Client: The target is the probable septum site-determining protein MinC from Salinivibrio, possibly just one domain: MLKQPELKGSTFTLSVLHLVDDNFNAAADILAEKVTQAPGFFEGAPVVADINRLSQCPDINALKRCLQATGMILVGLTGVTHNNTRQLALESGLAVLKSSKQSRIADPIQTPAKVITTPVRSGQQIYAKNADLVVLNHVSAGAEVIADGSIHIYGVLRGRAIAGASGQKKARIYCQNLQSELLSVAGSYWLSDKIPQEHVERPAMVSLNQESLQIDPLTL

The starting design is a 68-residue minibinder: GLAEERRLRRRLHRLFQEYKAAIQAVREQPGPSDAESERNKATKMRQIRAIFNTLSALLAAERRRRAQ

The two are predicted to dock like this:
């Protein structure tokens, strides 16, 4: 039974050639060596060139020629930061790809907690991007504290606390005294009227259990 | 009164669903999040803040009326 054509997203693993010079001599040497070691293996293989480290727009035709000698097919560029380069790539029939989630191997990323030592007052908003947030004071009603990670409040939480703002479902909210207007973890939320009375004005840990918030006592 | 409060609560709930979807869309993108995706998340949070402030003001006004 024939169906209509579909446009669906999918993922493919592609080789990435990381360029380090504008004339491609280092790349040509490495590719020639690999072809010598495995003749025919690269015939027709798709490759993406990463130009992030280059100081200027590469000569795209020269890059195509370099790869054609190996039998590989240049299908796109990544690491493109300038609109002029993007336009040239598209005019040459190349896709411009966003970096993968693991576009490079680097030292483990460490994101120190953002530390606030003063009260967070009504109308103020604090955001800890890619980090936990530590407030060594109170969070007033009408104040808002947001973190991509967990939130630790060594004081009274009266305002709003939004943890896991990037979708981290294991993020938690800790406070010494729970009187919050709004709690959220990874997009799930409670208004103050959902908070069980046994936890009000007490030390608490707020977490996400499946799709619903959960509060546990925090023994201090 | 009550009808307005219910409308604000429904709108707030809808905004949080949209915020959750915006978070998921960012996490499903290959590579690091871009500035447009971060702006979209920030826009949803700004909308949530505005509705919550309106709801909070309504509830505060209702408490004052009952106390007189």
């Amino acid at each position: 039974m024939l169906k209509q054509p579909e446009l669906k997203g999918s993922t493919f693993t592609l080789s990435v050639l990381h360029l380090v010079d504008d004339n491609f001599n280092a790349a040509a040497d490495i590719l020639a060596e690999k072809v010598t070691q495995a003749p025919g293996f690269f015939e027709g293989a798709p490759v993406v060139a990463d130009i992030n480290r280059l100081s200027q727009c590469p000569d795209i035709n020269a890059l195509k020629r370099c790869l054609q000698a190996t039998g590989m097919i240049l299908v796109g560029l990544t690491g493109v930061t300038h609109n002029n380069t993007r336009q040239l790539a598209l005019e040459s029939g190349l896709a411009v790809l966003k970096s993968s989630k693991q576009s490079r191997i680097a030292d483990p990323i460490q994101t120190p907690a953002k530390v606030i030592t003063t009260p967070v007052r009504s109308g103020q908003q604090i955001y800890a991007k890619n980090a936990d947030l530590v407030v060594l004071n109170h969070v007033s009603a009408g104040a808002e504290v947001i973190a991509d990670g967990s939130i630790h409040i060594y004081g009274v939480l009266r305002g709003r606390a939004i943890a896991g703002a990037s979708g981290q479902k294991k993020a938690r909210i800790y406070c010494q005294n729970l009187q919050s207007e709004l709690l959220s973890v990874a997009g799930s939320y409670w208004l103050s009227d959902k908070i069980p009375q046994e936890h009000v004005e007490r030390p608490a840990m707020v977490s996400l259990n499946q799709e619903s918030l959960q509060i546990d006592p925090l023994t201090l | 009164g009550l009808a307005e409060e219910r409308r604000l609560r429904r709108r707030l709930h809808r905004l949080f669903q949209e915020y959750k979807a915006a978070i998921q869309a960012v996490r499903e993108q290959p590579g690091p999040s871009d500035a447009e995706s971060e702006r979209n998340k920030a826009t949803k949070m700004r909308q949530i803040r505005a509705i919550f402030n309106t709801l909070s003001a309504l509830l505060a006004a209702e408490r004052r009326r009952r106390a007189q």

Where do they meet?

Consultant: The binder lays two helices across target strands bearing Tyr127, Glu144, Ile146, Arg160, Ile162, Leu182 and Tyr189, and against nearby loops, including Ala165 to Lys169. All structures and binding effects here are model predictions, not experimental findings.

Client: Is the first trial, S56D, expected to enhance or reduce affinity?

Consultant: It is expected to reduce it sharply. Ser56, in the binder's second helix, has no steady contact. Aspartate puts a negative charge near target Glu181, and the pose shifts, plausibly through repulsion. The starting sequence remains the working design.

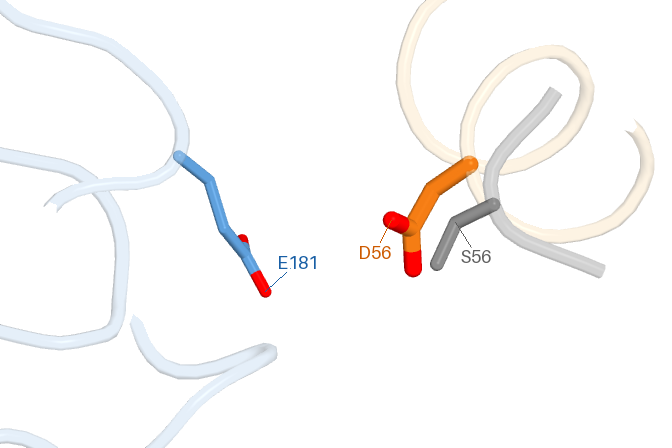
S56D beside target Glu181, with the old side chain gray, the new one orange and target residues blue. Only one of the repeated predictions is pictured each time, with dashes for its possible hydrogen bonds; a bond that most other predictions lack is treated as absent in the text.

Client: Is the G31D variant predicted to bind more weakly or more strongly?

Consultant: Much more weakly, by the prediction. Gly31, in the binder's loop, makes a backbone hydrogen bond with target Ser99. With aspartate, no reliable pose emerges, so the cause is uncertain. We keep glycine.

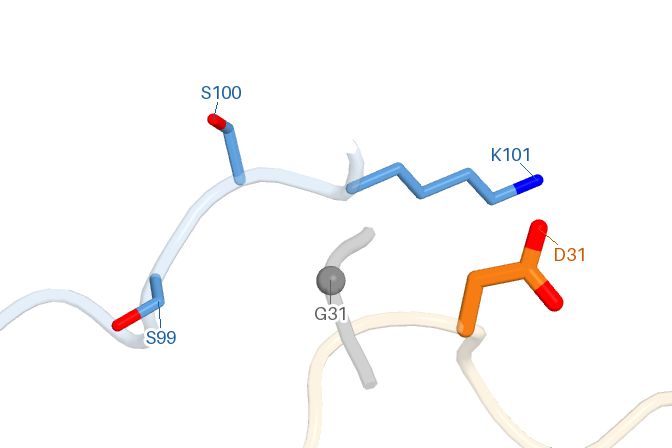
G31D laid onto the earlier pose, near target Ser99, Ser100 and Lys101.

Client: How does K20L affect recognition of the target?

Consultant: Predicted recognition suffers badly. Lys20, in the first helix, rests against target Gly187 and forms a salt bridge with Glu211. Leucine keeps only the Gly187 contact, and the binder sits differently. That alone doesn't establish the bridge as the cause. Lysine stays.

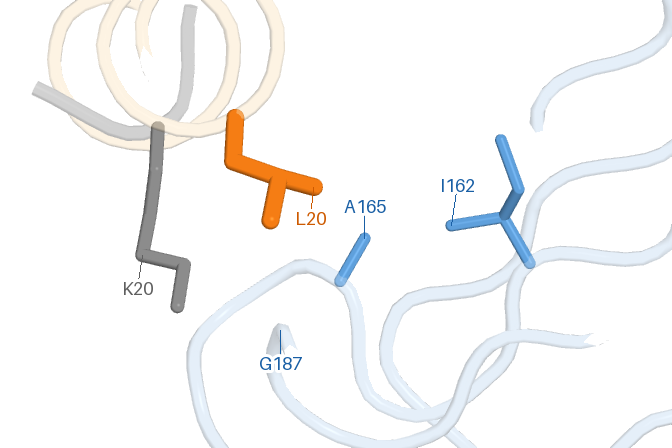
K20L with target Ile162, Ala165 and Gly187, the old binder laid onto the new pose.

Client: Say we engineer in F16L, R27Q and L59Q together. Gain, loss or no real change?

Consultant: A predicted gain, and this becomes the working design. In the first helix, Leu16 keeps phenylalanine's contact with target Tyr189 but loses Leu182, while Gln27 hydrogen-bonds to the target backbone at Gly167 instead of Ser166. In the second, Gln59 hydrogen-bonds to target Arg160, where leucine had no steady partner. The pose shifts and other contacts rearrange, so no single substitution can take the credit.

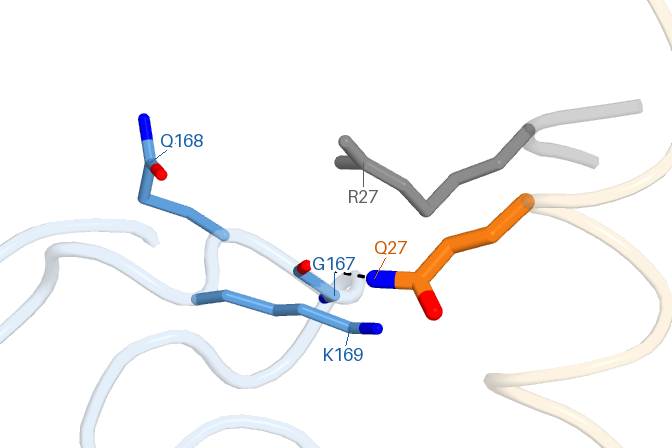
R27Q with target Gly167, Gln168 and Lys169, the old binder laid onto the new pose.

Client: Is F52L expected to enhance or reduce affinity?

Consultant: A large reduction is expected. Phe52, in the second helix, lies against target Glu144, Ile146, Arg160, Ile162 and Leu182, and makes a backbone hydrogen bond with Arg160. Leucine holds none of these steadily, and the pose changes. This patch seems to need the broad aromatic ring, so we keep it.

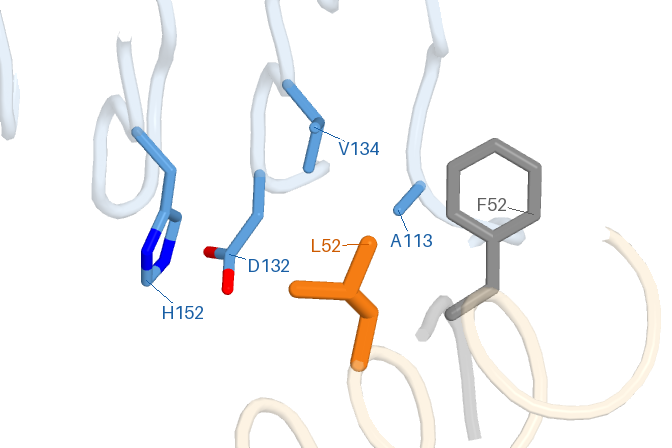
F52L with target Ala113, Asp132, Val134 and His152, the old binder laid onto the new pose.

Client: Would Q47M be expected to bind more weakly than the working design, or more strongly?

Consultant: More strongly, as modelled, so it carries forward. Neither residue at this second-helix position steadily touches the target, so any benefit is presumably indirect. The pose shifts: binder Arg9 regains a salt bridge with target Asp193 and Lys20 hydrogen-bonds to target Ser188, though binder Lys41 loses a hydrogen bond to target Asn130 and approaches the like-charged Lys129.

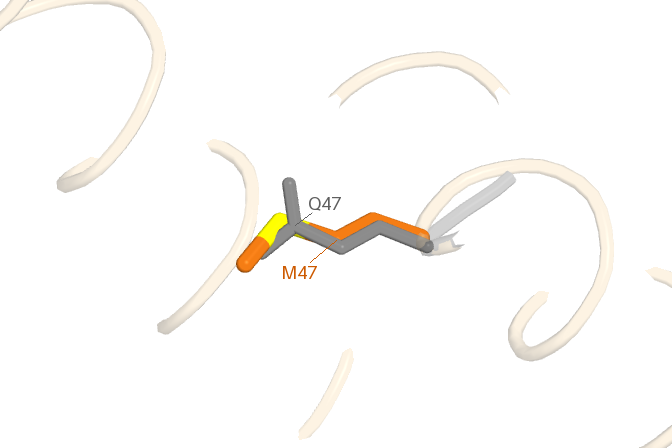
Q47M with the old binder laid onto the new pose and no target residue close enough to draw.

Client: What does K20A do to recognition?

Consultant: It looks essentially the same in the prediction. Alanine still touches target Gly187 but gives up the bonds to Ser188 and Glu211, suggesting they add little here. The working design is unchanged.

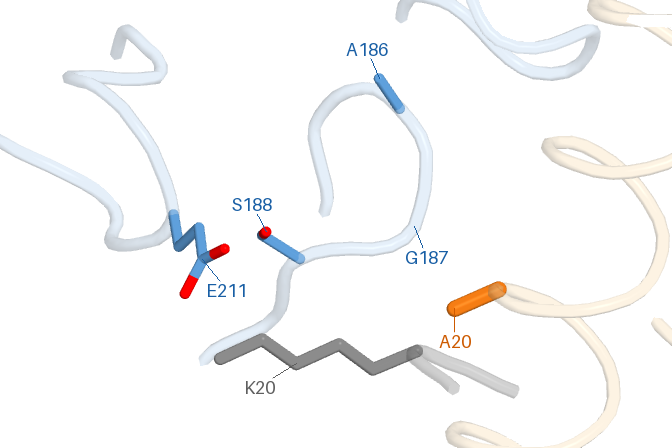
K20A with target Ala186, Gly187, Ser188 and Glu211.

Client: Suppose we introduce E38V. Gain, loss or neither?

Consultant: No real change is predicted. Glu38, in the second helix, only grazes target Lys129, and valine has no steady contact, so there seems little to lose. Glutamate stays.

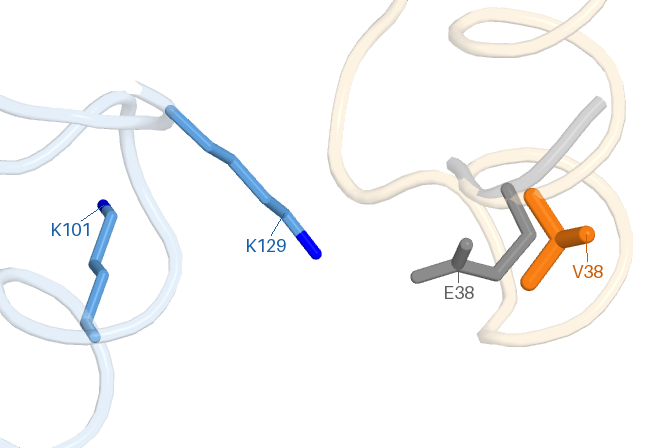
E38V with target Lys101 and Lys129.

Client: Is Q59L expected to enhance or reduce affinity?

Consultant: It is expected to reduce it greatly. Gln59 now hydrogen-bonds to target Arg160 and Glu181, which leucine merely brushes. Binder Ile23 also loses target Ser166, and binder Lys44 loses its bonds to target Tyr127 and Asp148. Branched, nonpolar leucine may fit this charged pair poorly, and we retain glutamine.

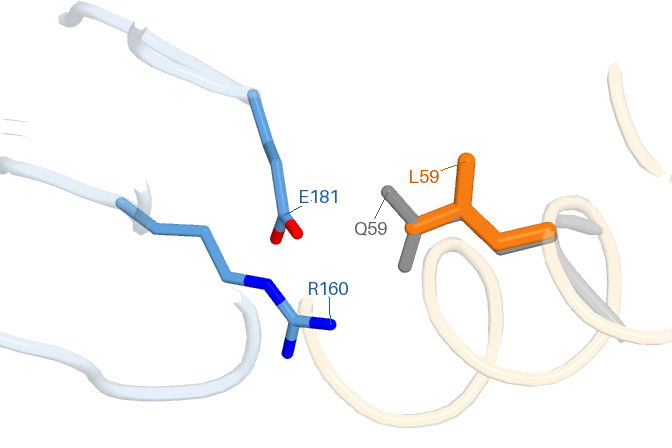
Q59L with target Arg160 and Glu181, the old binder laid onto the new pose.

Client: Is Q27N with L55N predicted to bind more weakly or more strongly?

Consultant: Far more weakly, in the prediction, and both are dropped. Gln27 touches target Gly167, while Leu55, in the second helix, nestles against target Arg160 and Leu182. The variant has no dependable pose. Losing leucine's nonpolar packing could be responsible, but this trial cannot separate the substitutions.

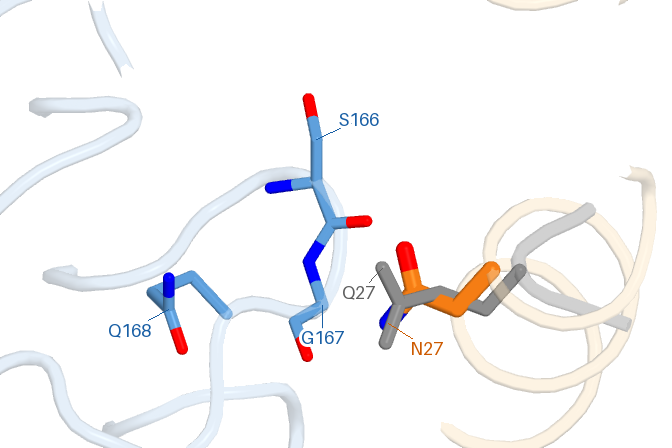
Q27N laid onto the earlier pose, near target Ser166, Gly167 and Gln168.

Client: Help me understand how L16F with K41N affects recognition.

Consultant: Recognition is predicted to improve, and both enter the working design. Leu16 touches only target Tyr189, whereas the restored phenylalanine also reaches Leu182 and Ser184, though binder Phe52 lets go of Leu182. In the second helix, Asn41 replaces lysine's like-charge encounter with target Lys129 with a hydrogen bond to Tyr127. Wider packing, relieved repulsion or both could explain it.

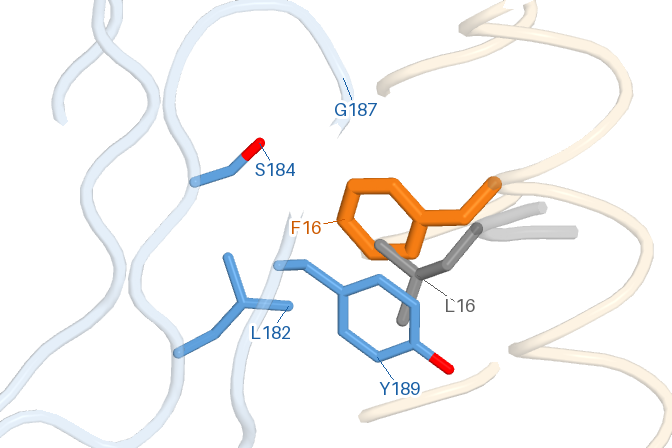
L16F with target Leu182, Ser184, Gly187 and Tyr189.

Client: Say we combine Q27N and R49K. Gain or loss?

Consultant: No real change is predicted, so neither is kept. Asn27 bonds to the target backbone at Ser166 instead of Gly167. In the second helix, Lys49 loses arginine's salt bridge with target Glu144. Elsewhere, binder Phe52 regains target Leu182 and Gln59 loses its bond to target Glu181. Since Asn27 is tolerated here, L55N becomes the likelier cause of the earlier loss.

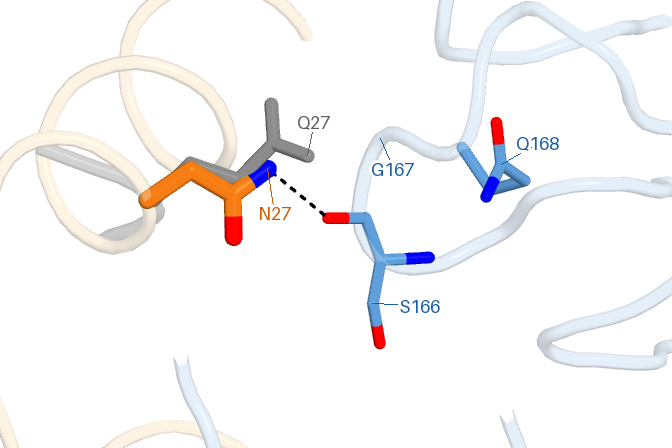
Q27N with target Ser166, Gly167 and Gln168.

Client: Are D34E and S56N together expected to enhance or reduce affinity?

Consultant: They are expected to do neither, and we keep neither. Binder position 34, early in the second helix, has no steady contact either way. Ser56 now hydrogen-bonds to target Arg160, and asparagine does likewise, without aspartate's negative charge.

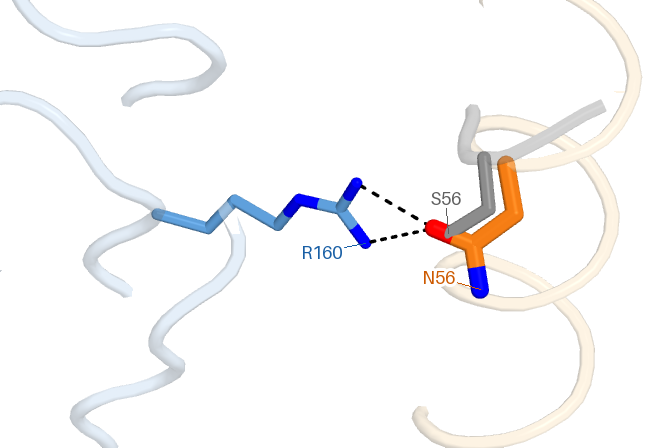
S56N with target Arg160.

Client: Would a variant with F16Y, Q27R and L55R be expected to bind more weakly or more strongly?

Consultant: Much more weakly, as modelled, so we discard it. No trustworthy pose shows what replaces the packing of Phe16 and Leu55, or Gln27's bond to target Gly167. Arginine at 55 would bring positive charge beside target Arg160, making it a suspect, but nothing isolates it.

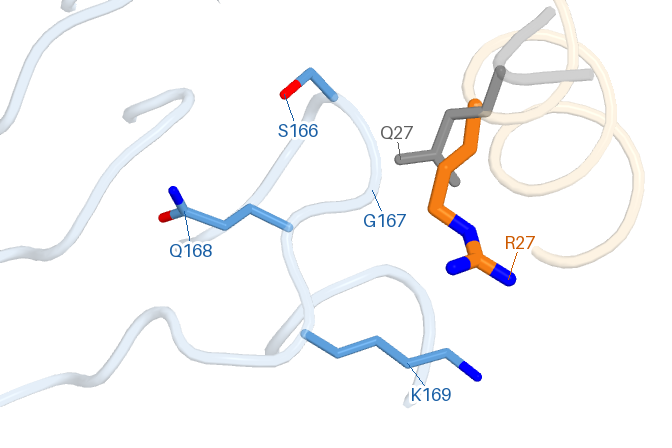
Q27R with target Ser166, Gly167, Gln168 and Lys169.

Client: What happens to recognition with F16S and Q59M?

Consultant: Predicted recognition is essentially the same, and the working design stands. Ser16 touches only target Tyr189, and binder His13 loses its hydrogen bond to that residue. Met59 leans on target Glu181 in place of glutamine's hydrogen bonds. The contacts don't explain this tolerance, but neither the ring at 16 nor the bonds at 59 appear indispensable.

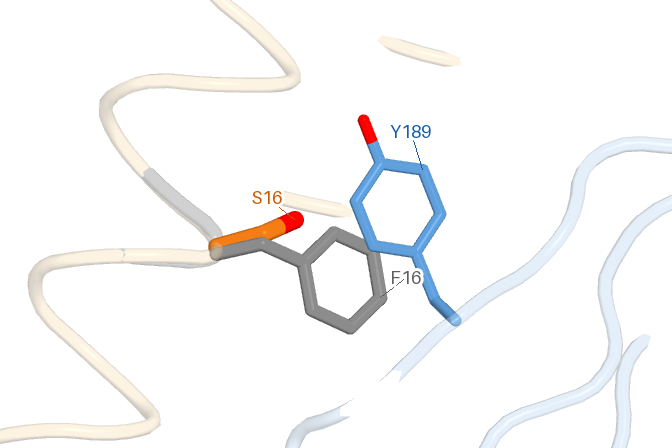
F16S with target Tyr189, the old binder laid onto the new pose.

Client: And if we engineer in K20D, is that a gain or a loss?

Consultant: No real change is expected, and lysine stays. Aspartate retains the contact with target Gly187 without bonding to Ser188 or Glu211. With alanine also tolerated, leucine's result probably reflects its own shape or the earlier design more than lost charge.

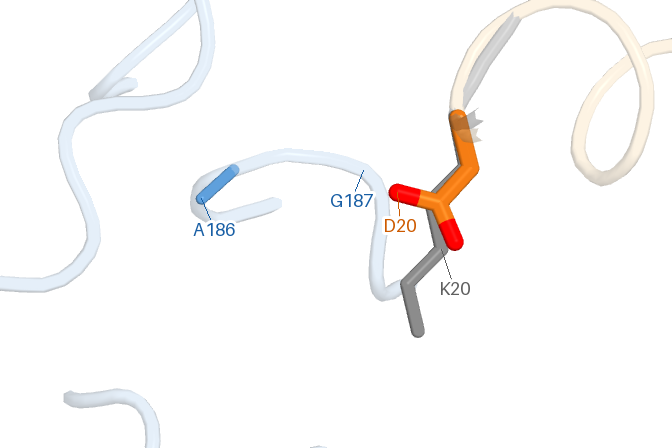
K20D with target Ala186 and Gly187, the old binder laid onto the new pose.

Client: Are G31P, S33G and D34E together expected to enhance or reduce affinity?

Consultant: Neither, by the prediction, and none is adopted. Gly31 now just skims target Arg104, and proline has no steady contact. Binder positions 33, in the loop, and 34 lack steady partners before and after, which may explain the tolerance.

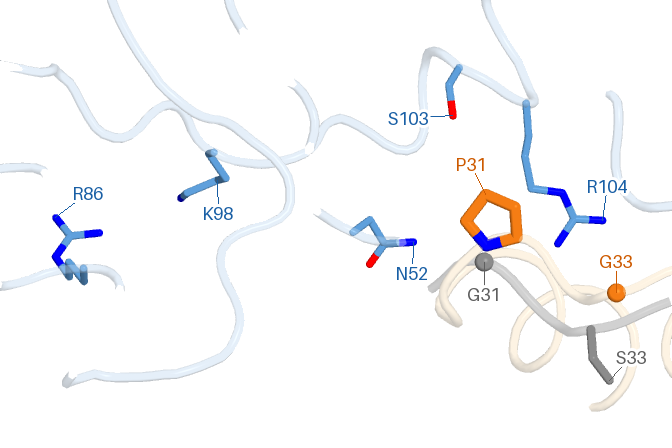
G31P and S33G with target Asn52, Arg86, Lys98, Ser103 and Arg104.

Client: Which design is best overall?

Consultant: The one reached with L16F and K41N, predicted to bind far better than the start, with a confidently modelled interface. Its net substitutions are R27Q, K41N, Q47M and L59Q: GLAEERRLRRRLHRLFQEYKAAIQAVQEQPGPSDAESERNNATKMRMIRAIFNTLSALQAAERRRRAQ

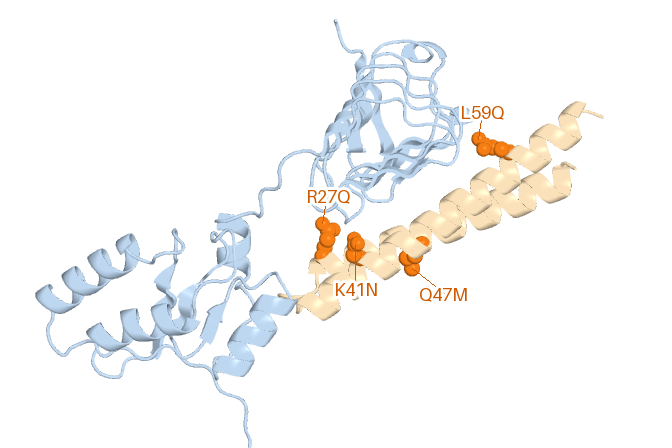
The final complex, with the target pale blue, the binder pale orange and side chains that differ from the start as orange spheres.

Client: What does this target want from a binder?

Consultant: The predictions favor a nonpolar core: aromatic Phe52 over target Ile146, Ile162 and Arg160, with Ile48 alongside and probably Leu55 against target Leu182. Binder Phe16 covers target Tyr189, though smaller residues can serve.

Around that core, they favor neutral polar side chains: Ser56 or Asn56 toward target Arg160, Gln59 toward Arg160 and Glu181, Asn41 toward Tyr127, and Gln27 or Asn27 toward the backbone of Ser166 and Gly167. Methionine is tolerated at 59 alongside Ser16, and is predicted to help at 47, apparently indirectly. Binder Lys44 bonds to target Tyr127 and Asp148 but is never varied, while the charges at 20, 38 and 49 look less important.

The predictions disfavor leucine at binder positions 52 and 59, and, in the starting design, leucine at 20 and aspartate at 31 or 56. More tentatively, they argue against polar or charged residues at 55.